# Side-chain substitutions in a minibinder against 8-oxo-dGTP diphosphatase

The site on this 8-oxo-dGTP diphosphatase from Betaproteobacteria poses a mixed chemical problem. Hydrophobic side chains on strands and a helix lie beside basic residues and loops that expose aromatic rings and backbone polar groups. A binder has to cover the nonpolar surface while compensating any polar groups it removes from water.

Target sequence: MNASFDPSDSRALTRVAVVIIERIVNDRYEVLFAQRPAGKAYAGYWEFPGGKIEANESLQDASIREIEEELGIQIASVHPLTTERFSYPHAHVELCFVTTRDWQGEPQSREGQAFSWQDPTDIQLQPLLPALLNESSTVLRGVRARALQET

Starting minibinder, 63 residues: MKLKLDENMSDKEVVDSVYDFFKNNGIFVEKEFLEKNVDDIKEYLGEEIPLEDLAFFLYFLTI

The predicted pose of the binder on its target:
């Protein structure tokens, strides 16, 4: 994982909600991946859905808003999983990863994306978004740990 | 893996260099996206950039 965050860095921090939508089906723990659509950067790469947290918006409100906009499902609550901060020369960012099991509806492709439910211990999707879901990914380790607790 | 973007590179040279750098490391990003965002990418002119930093920066631009 990147150890580049510098708390003395005074630049404004861009905050992002990244939402891990969970389900249990036939005793299998799965999380929802979204495939970036054609015409966007990293088209065809799989990721967790989410977006920027707006000014004066809580992490929970941003998570609910982004998922409704992108997938059309209704989230009742989210729970923090991990937060990762990056102070790269040209990006000063906080990624707030949350989980949710308390949601209703069926994912809809509102932005042209494909979806796939995956067991995080045996992900069959390629390619995964390289910036966040690489070999060193703290979020994937966290999600895998949650999967193992459900067995 | 690091990429050096020479201070005097043209837009096309920057786009081609980043594209080739990513491709050589198994990452595909469309040239059209790089072209549309070349001015932001040029914030790296004169710098030597680790692959991870540049990959994250391009993701950041999509946020």

All structures and changes in binding described here are computed, and none has been checked by measurement. Each mutant is made from, and compared with, the best design so far, called the template.

## 1. V29N

The predicted effect of V29N is favorable for binding. In a binder loop, V29 rests against target Y42. Asparagine keeps this contact and adds a hydrogen bond to the Y42 backbone, which plausibly accounts for the gain. Elsewhere, binder Y59 now touches target Y42 and binder T62 touches target K40, while binder F56 leaves target A91. This mutant becomes the template.

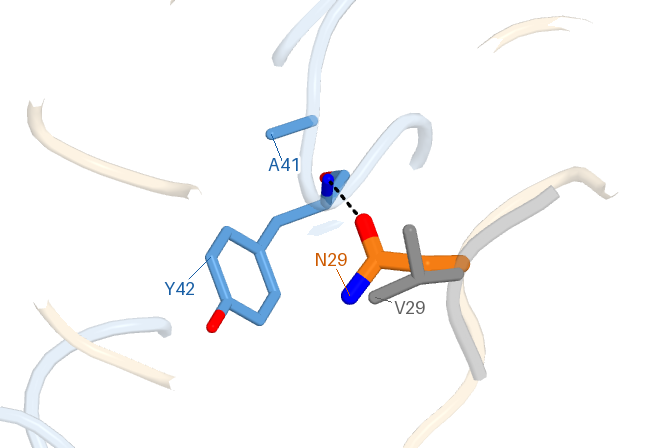
V29N beside target A41 and Y42, with the old side chain in gray, the new one in orange and target residues in blue. In every panel, a dashed line is a polar contact in that particular model; the text counts only contacts that most of the models share.

## 2. F57H

The binder carrying F57H is predicted to underperform the template. F57, on binder helix 3, lies against target H90, whereas histidine meets target Y88 and P89 and the binder shifts position. Binder D40 gains a hydrogen bond to H90, but binder Y44 separates from H90 and binder F56 from target V93. The larger, less polar phenyl ring may help keep the binder seated, and F57 is retained.

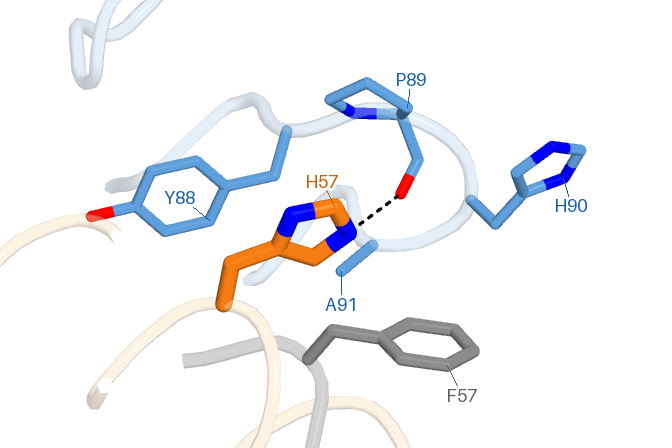
F57H with target Y88, P89, H90 and A91.

## 3. F22Y

For this binder, F22Y is computed to hinder binding severely. F22, on binder helix 1, only grazes target Y42, and the mutant cannot be placed reliably on the target, so contacts do not explain the loss. One possibility is that the added hydroxyl disturbs the binder's own packing. The template keeps F22.

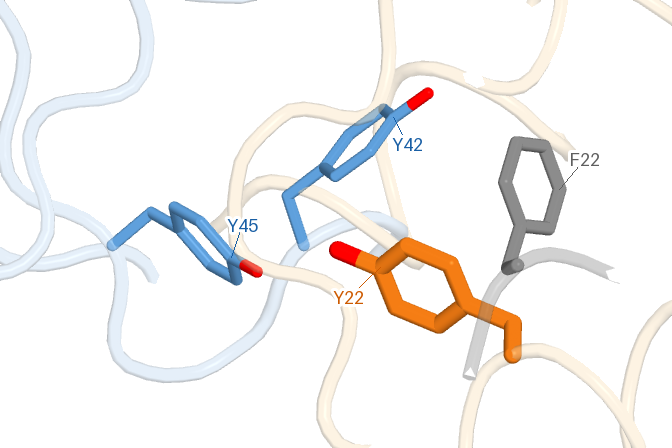
F22Y overlaid on the template's pose, near target Y42 and Y45.

## 4. I27N

I27N is expected to leave the binder holding the target far less tightly. Binder loop residue I27 sits against target Y42, and with asparagine no dependable bound arrangement emerges. An amide is costly to remove from water without a hydrogen-bond partner, which suggests that this position needs a nonpolar side chain. The substitution is dropped.

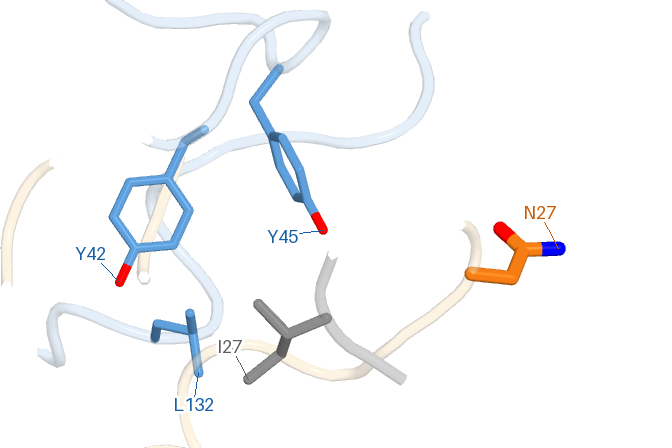
I27N overlaid on the template's pose, with target Y42, Y45 and L132.

## 5. T62Y

The modelled effect of T62Y is neutral for binding. T62, in the binder's terminal loop, hydrogen-bonds to target R36 and touches target K40 and A41. Y62 bonds to R36 through its backbone and gives up that packing. Meanwhile, binder F60 reaches target F86, Y88 and L95, and binder F56 loses target V93. These changes may offset one another, and the template keeps T62.

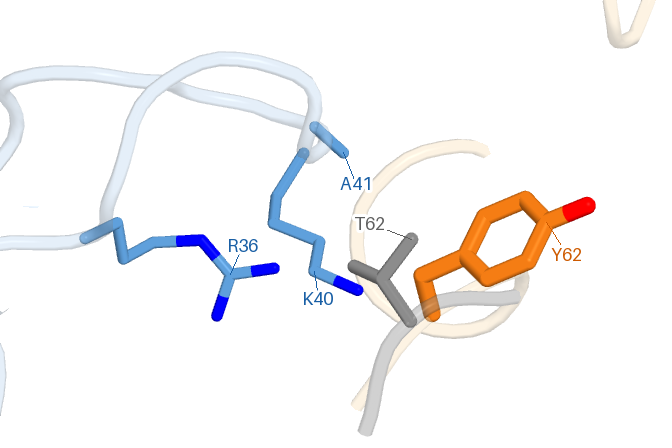
T62Y with target R36, K40 and A41.

## 6. F33W

With F33W, the binder is predicted to outperform the template. At this position on binder helix 2, both rings lie against target K40 and A41. The partners are unchanged, so the benefit may come from the larger indole covering the lysine's hydrocarbon stem and the alanine more fully. Binder F56 also regains target A91, while binder T62 loses K40. W33 joins N29 in the template.

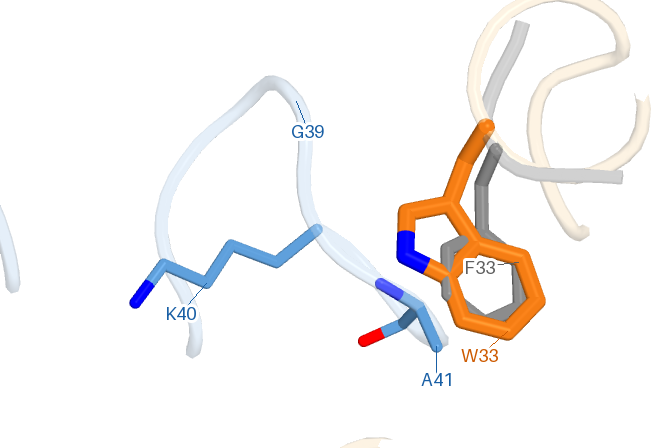
F33W with target G39, K40 and A41.

## 7. F28Y

F28Y is computed to be binding-neutral. This binder loop residue hydrogen-bonds to target Y45 through its own backbone, an interaction that the added ring hydroxyl leaves intact. Nearby, binder F56 and Y59 exchange target L132 for L133, and binder I27 exchanges target P130 for L132, apparently without net benefit. The template keeps F28.

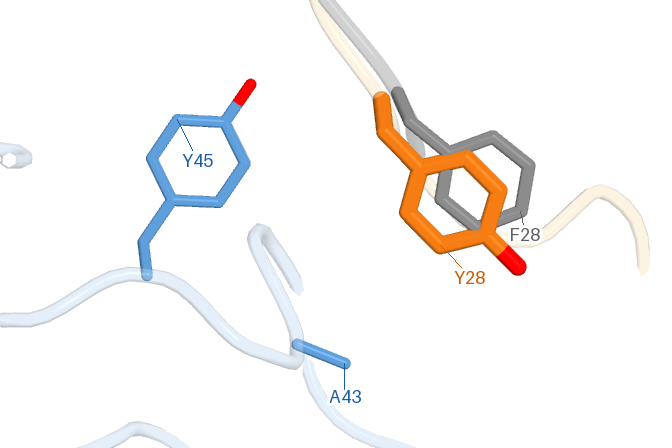
F28Y with target A43 and Y45.

## 8. Y59M

Y59M is expected to make binding much weaker. Y59, on binder helix 3, fits against a hydrophobic patch of target L95, L129 and L132. Methionine retains L129 and touches target Y42 but loses the other leucines. A thin, flexible chain probably fills this space less well than a broad ring, and a backbone hydrogen bond gained from binder I63 to target K52 does not compensate. Y59 stays.

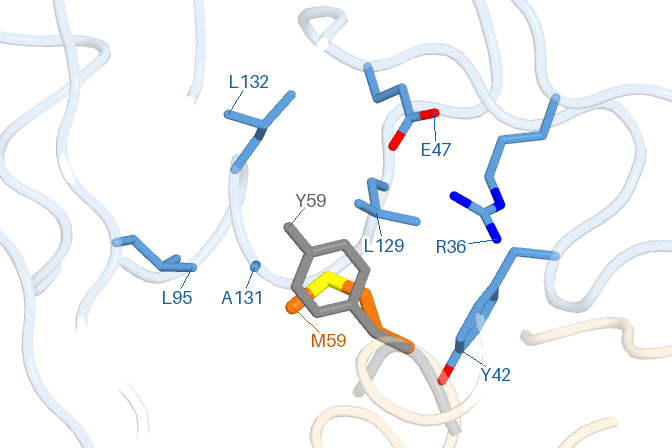
Y59M among target residues including Y42, L95, L129 and L132.

## 9. E30N

The predicted effect of E30N is unfavorable for binding. Binder loop residue E30 hydrogen-bonds to the backbone of target G39, whereas the shorter asparagine only brushes target G39 and K40. Lost reach is a likely cause, and removing a negative charge near the lysine may contribute. Although binder N29 gains contact with target A41, the substitution is not carried forward.

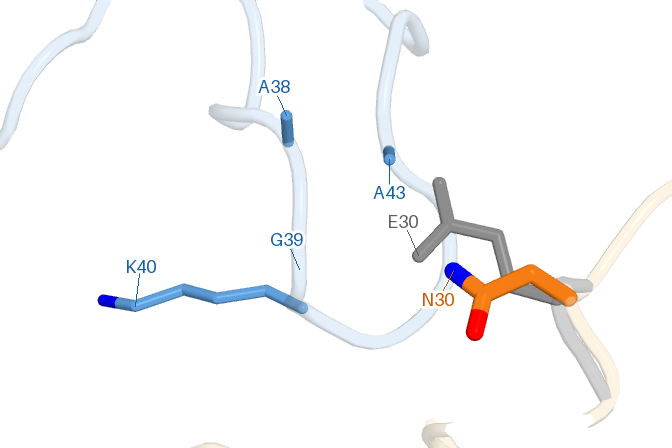
E30N with target A38, G39, K40 and A43.

## 10. T62D

The binder carrying T62D is modelled to outperform the template. Threonine hydrogen-bonds to target R36 and touches target A41. Aspartate forms salt bridges with target R36 and K40, lies against K40 and A41, and hydrogen-bonds to the A41 backbone, while its own backbone bonds to R36. Binder I63 also meets target G51. A carboxylate suits these basic surroundings, though this mutant alone cannot separate charge from hydrogen bonding. D62 enters the template.

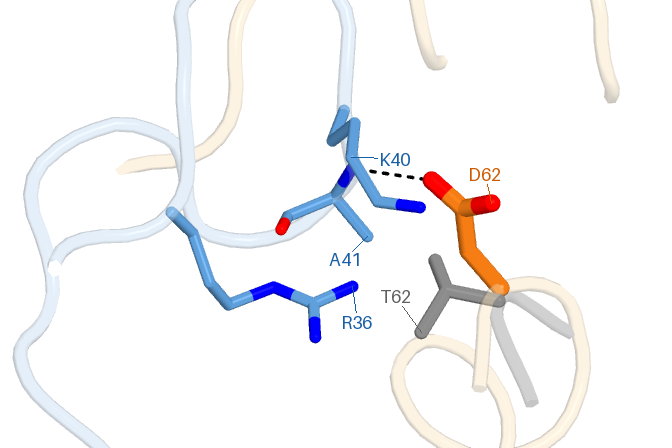
T62D with target R36, K40 and A41.

## 11. D62N

For this binder, D62N is predicted to be binding-neutral. Asparagine loses the salt bridges but preserves the backbone bond to target R36, the packing against target K40 and A41, and the hydrogen bond to the A41 backbone. The advantage of aspartate over threonine therefore seems to owe more to shape and hydrogen bonding than to charge. The template keeps D62.

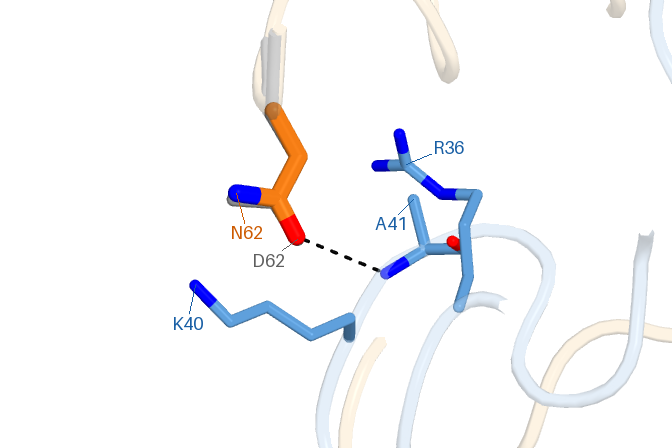
D62N with target R36, K40 and A41.

## 12. W33K

W33K is expected to leave the binder far less tightly bound. Binder W33 covers target K40 and A41, and the lysine mutant yields no trustworthy model of the complex. Removing the aromatic surface while placing a positive charge near K40 could explain the loss, although there are no new contacts against which to check this. W33 is retained.

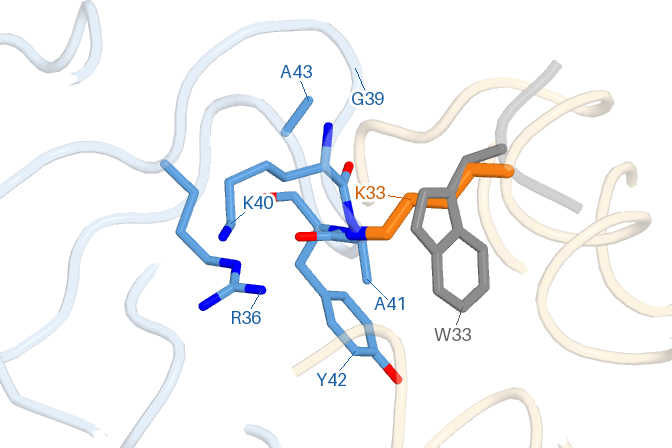
W33K overlaid on the template's pose, with target R36 and G39 through A43.

## 13. N29I

The computed effect of N29I is unfavorable for binding. Isoleucine still touches target Y42, but its side chain cannot hydrogen-bond to that residue's backbone, and binder L58 also loses contact with Y42. Both valine and isoleucine fare worse than asparagine here, supporting the inference that the polar bond matters more than hydrophobic bulk. N29 stays.

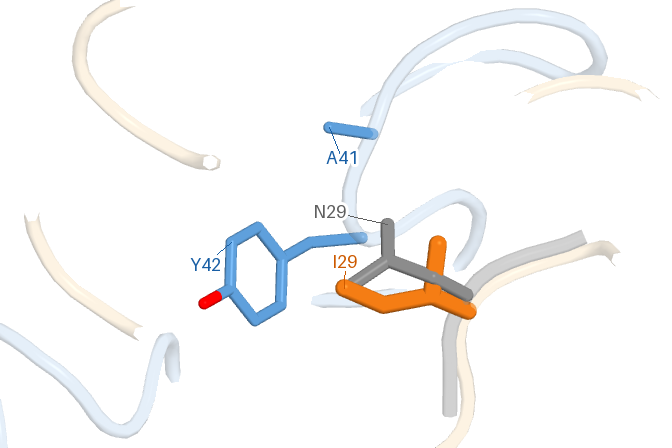
N29I with target A41 and Y42.

## 14. W33D

With W33D, the binder is predicted to fall short of the template. Aspartate touches target G39 and K40 but no longer A41. Binder E30 loses its hydrogen bond to the G39 backbone, though binder K36 gains one, and binder D62 loses its salt bridge with K40. The penalty is milder than with lysine, perhaps because a negative charge is better tolerated beside K40. The template keeps W33.

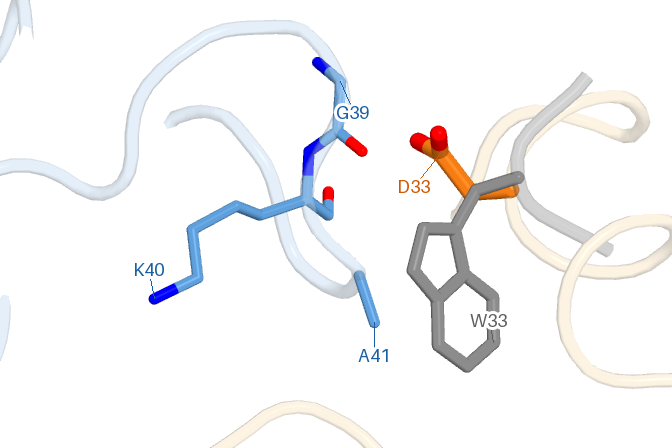
W33D with target G39, K40 and A41.

## 15. E43T

E43T is modelled as binding-neutral. E43, on binder helix 2, rests against target H90 and hydrogen-bonds to it through both side chain and backbone. Threonine keeps only the packing, while binder E52 gains a hydrogen bond to target Y88. Either the bonds to H90 contribute little or the new one offsets their loss. The template is unchanged.

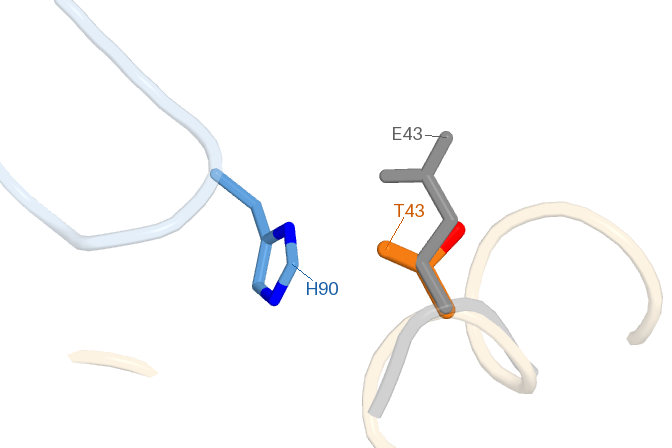
E43T with target H90.

## 16. I27L

I27L is expected to leave binding about as tight as before. Binder I27 touches target Y42 and L132. Leucine keeps only L132, but binder F22 now lies against Y42. Set beside I27N, this result suggests that hydrophobic character matters more here than the exact branching of the side chain. I27 is retained.

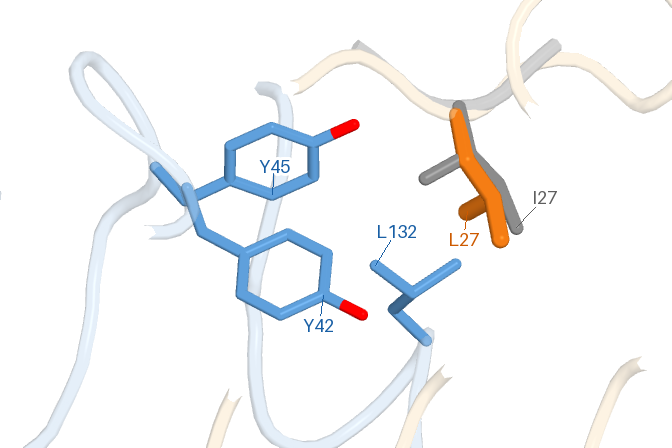
I27L with target Y42, Y45 and L132.

## 17. F28Y

On the template that now contains D62, the predicted effect of F28Y is again neutral. The backbone hydrogen bond to target Y45 persists, and binder F56 gains contact with target L95 without evident benefit. Agreement across both templates fits a position that engages the target mainly through its backbone. F28 stays.

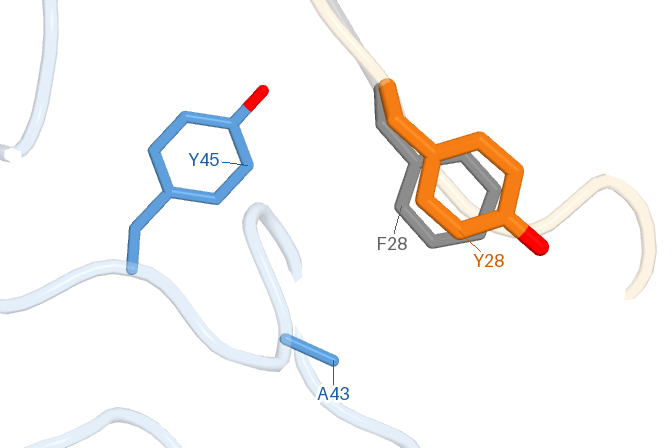
F28Y with target A43 and Y45.

## The final design and the target's preferences

The best design is V29N+F33W+T62D. It is predicted to bind far better than the starting minibinder, and its interface is modelled with confidence.

Final sequence: MKLKLDENMSDKEVVDSVYDFFKNNGIFNEKEWLEKNVDDIKEYLGEEIPLEDLAFFLYFLDI

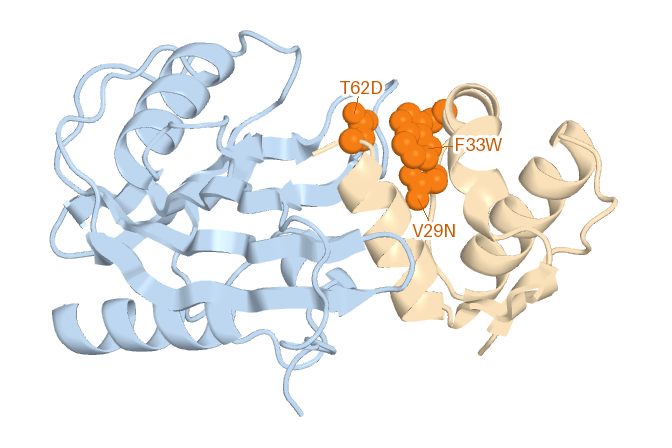
The final complex, with the target in pale blue, the binder in pale orange and the side chains of V29N+F33W+T62D as orange spheres.

The predictions favor a close fit to the target loop from G39 to A43, where every retained substitution makes contact. Its backbone is best served by polar binder side chains of suitable length: N29 for target Y42, E30 for target G39, and aspartate or asparagine at position 62 for target A41. Target K40 and A41 also favor a large aromatic cover at binder position 33, with tryptophan the best of those tried.

On the nonpolar side, the predictions favor binder Y59 against the target's leucines, isoleucine or leucine at binder position 27, and binder F57 beside target H90. Binder F56 and F60 cover the surface around target A91 and V93, although neither is tested by substitution. Tyrosine at binder position 28 and threonine at 43 are tolerated without predicted gain.

The binder changes to avoid, according to the predictions, are aliphatic residues at 29, a shorter neutral side chain at 30, histidine at 57 and charged residues at 33, especially lysine. Like that lysine, asparagine at 27, methionine at 59 and tyrosine at 22 carry large predicted penalties, the last even though F22 makes little direct contact with the target.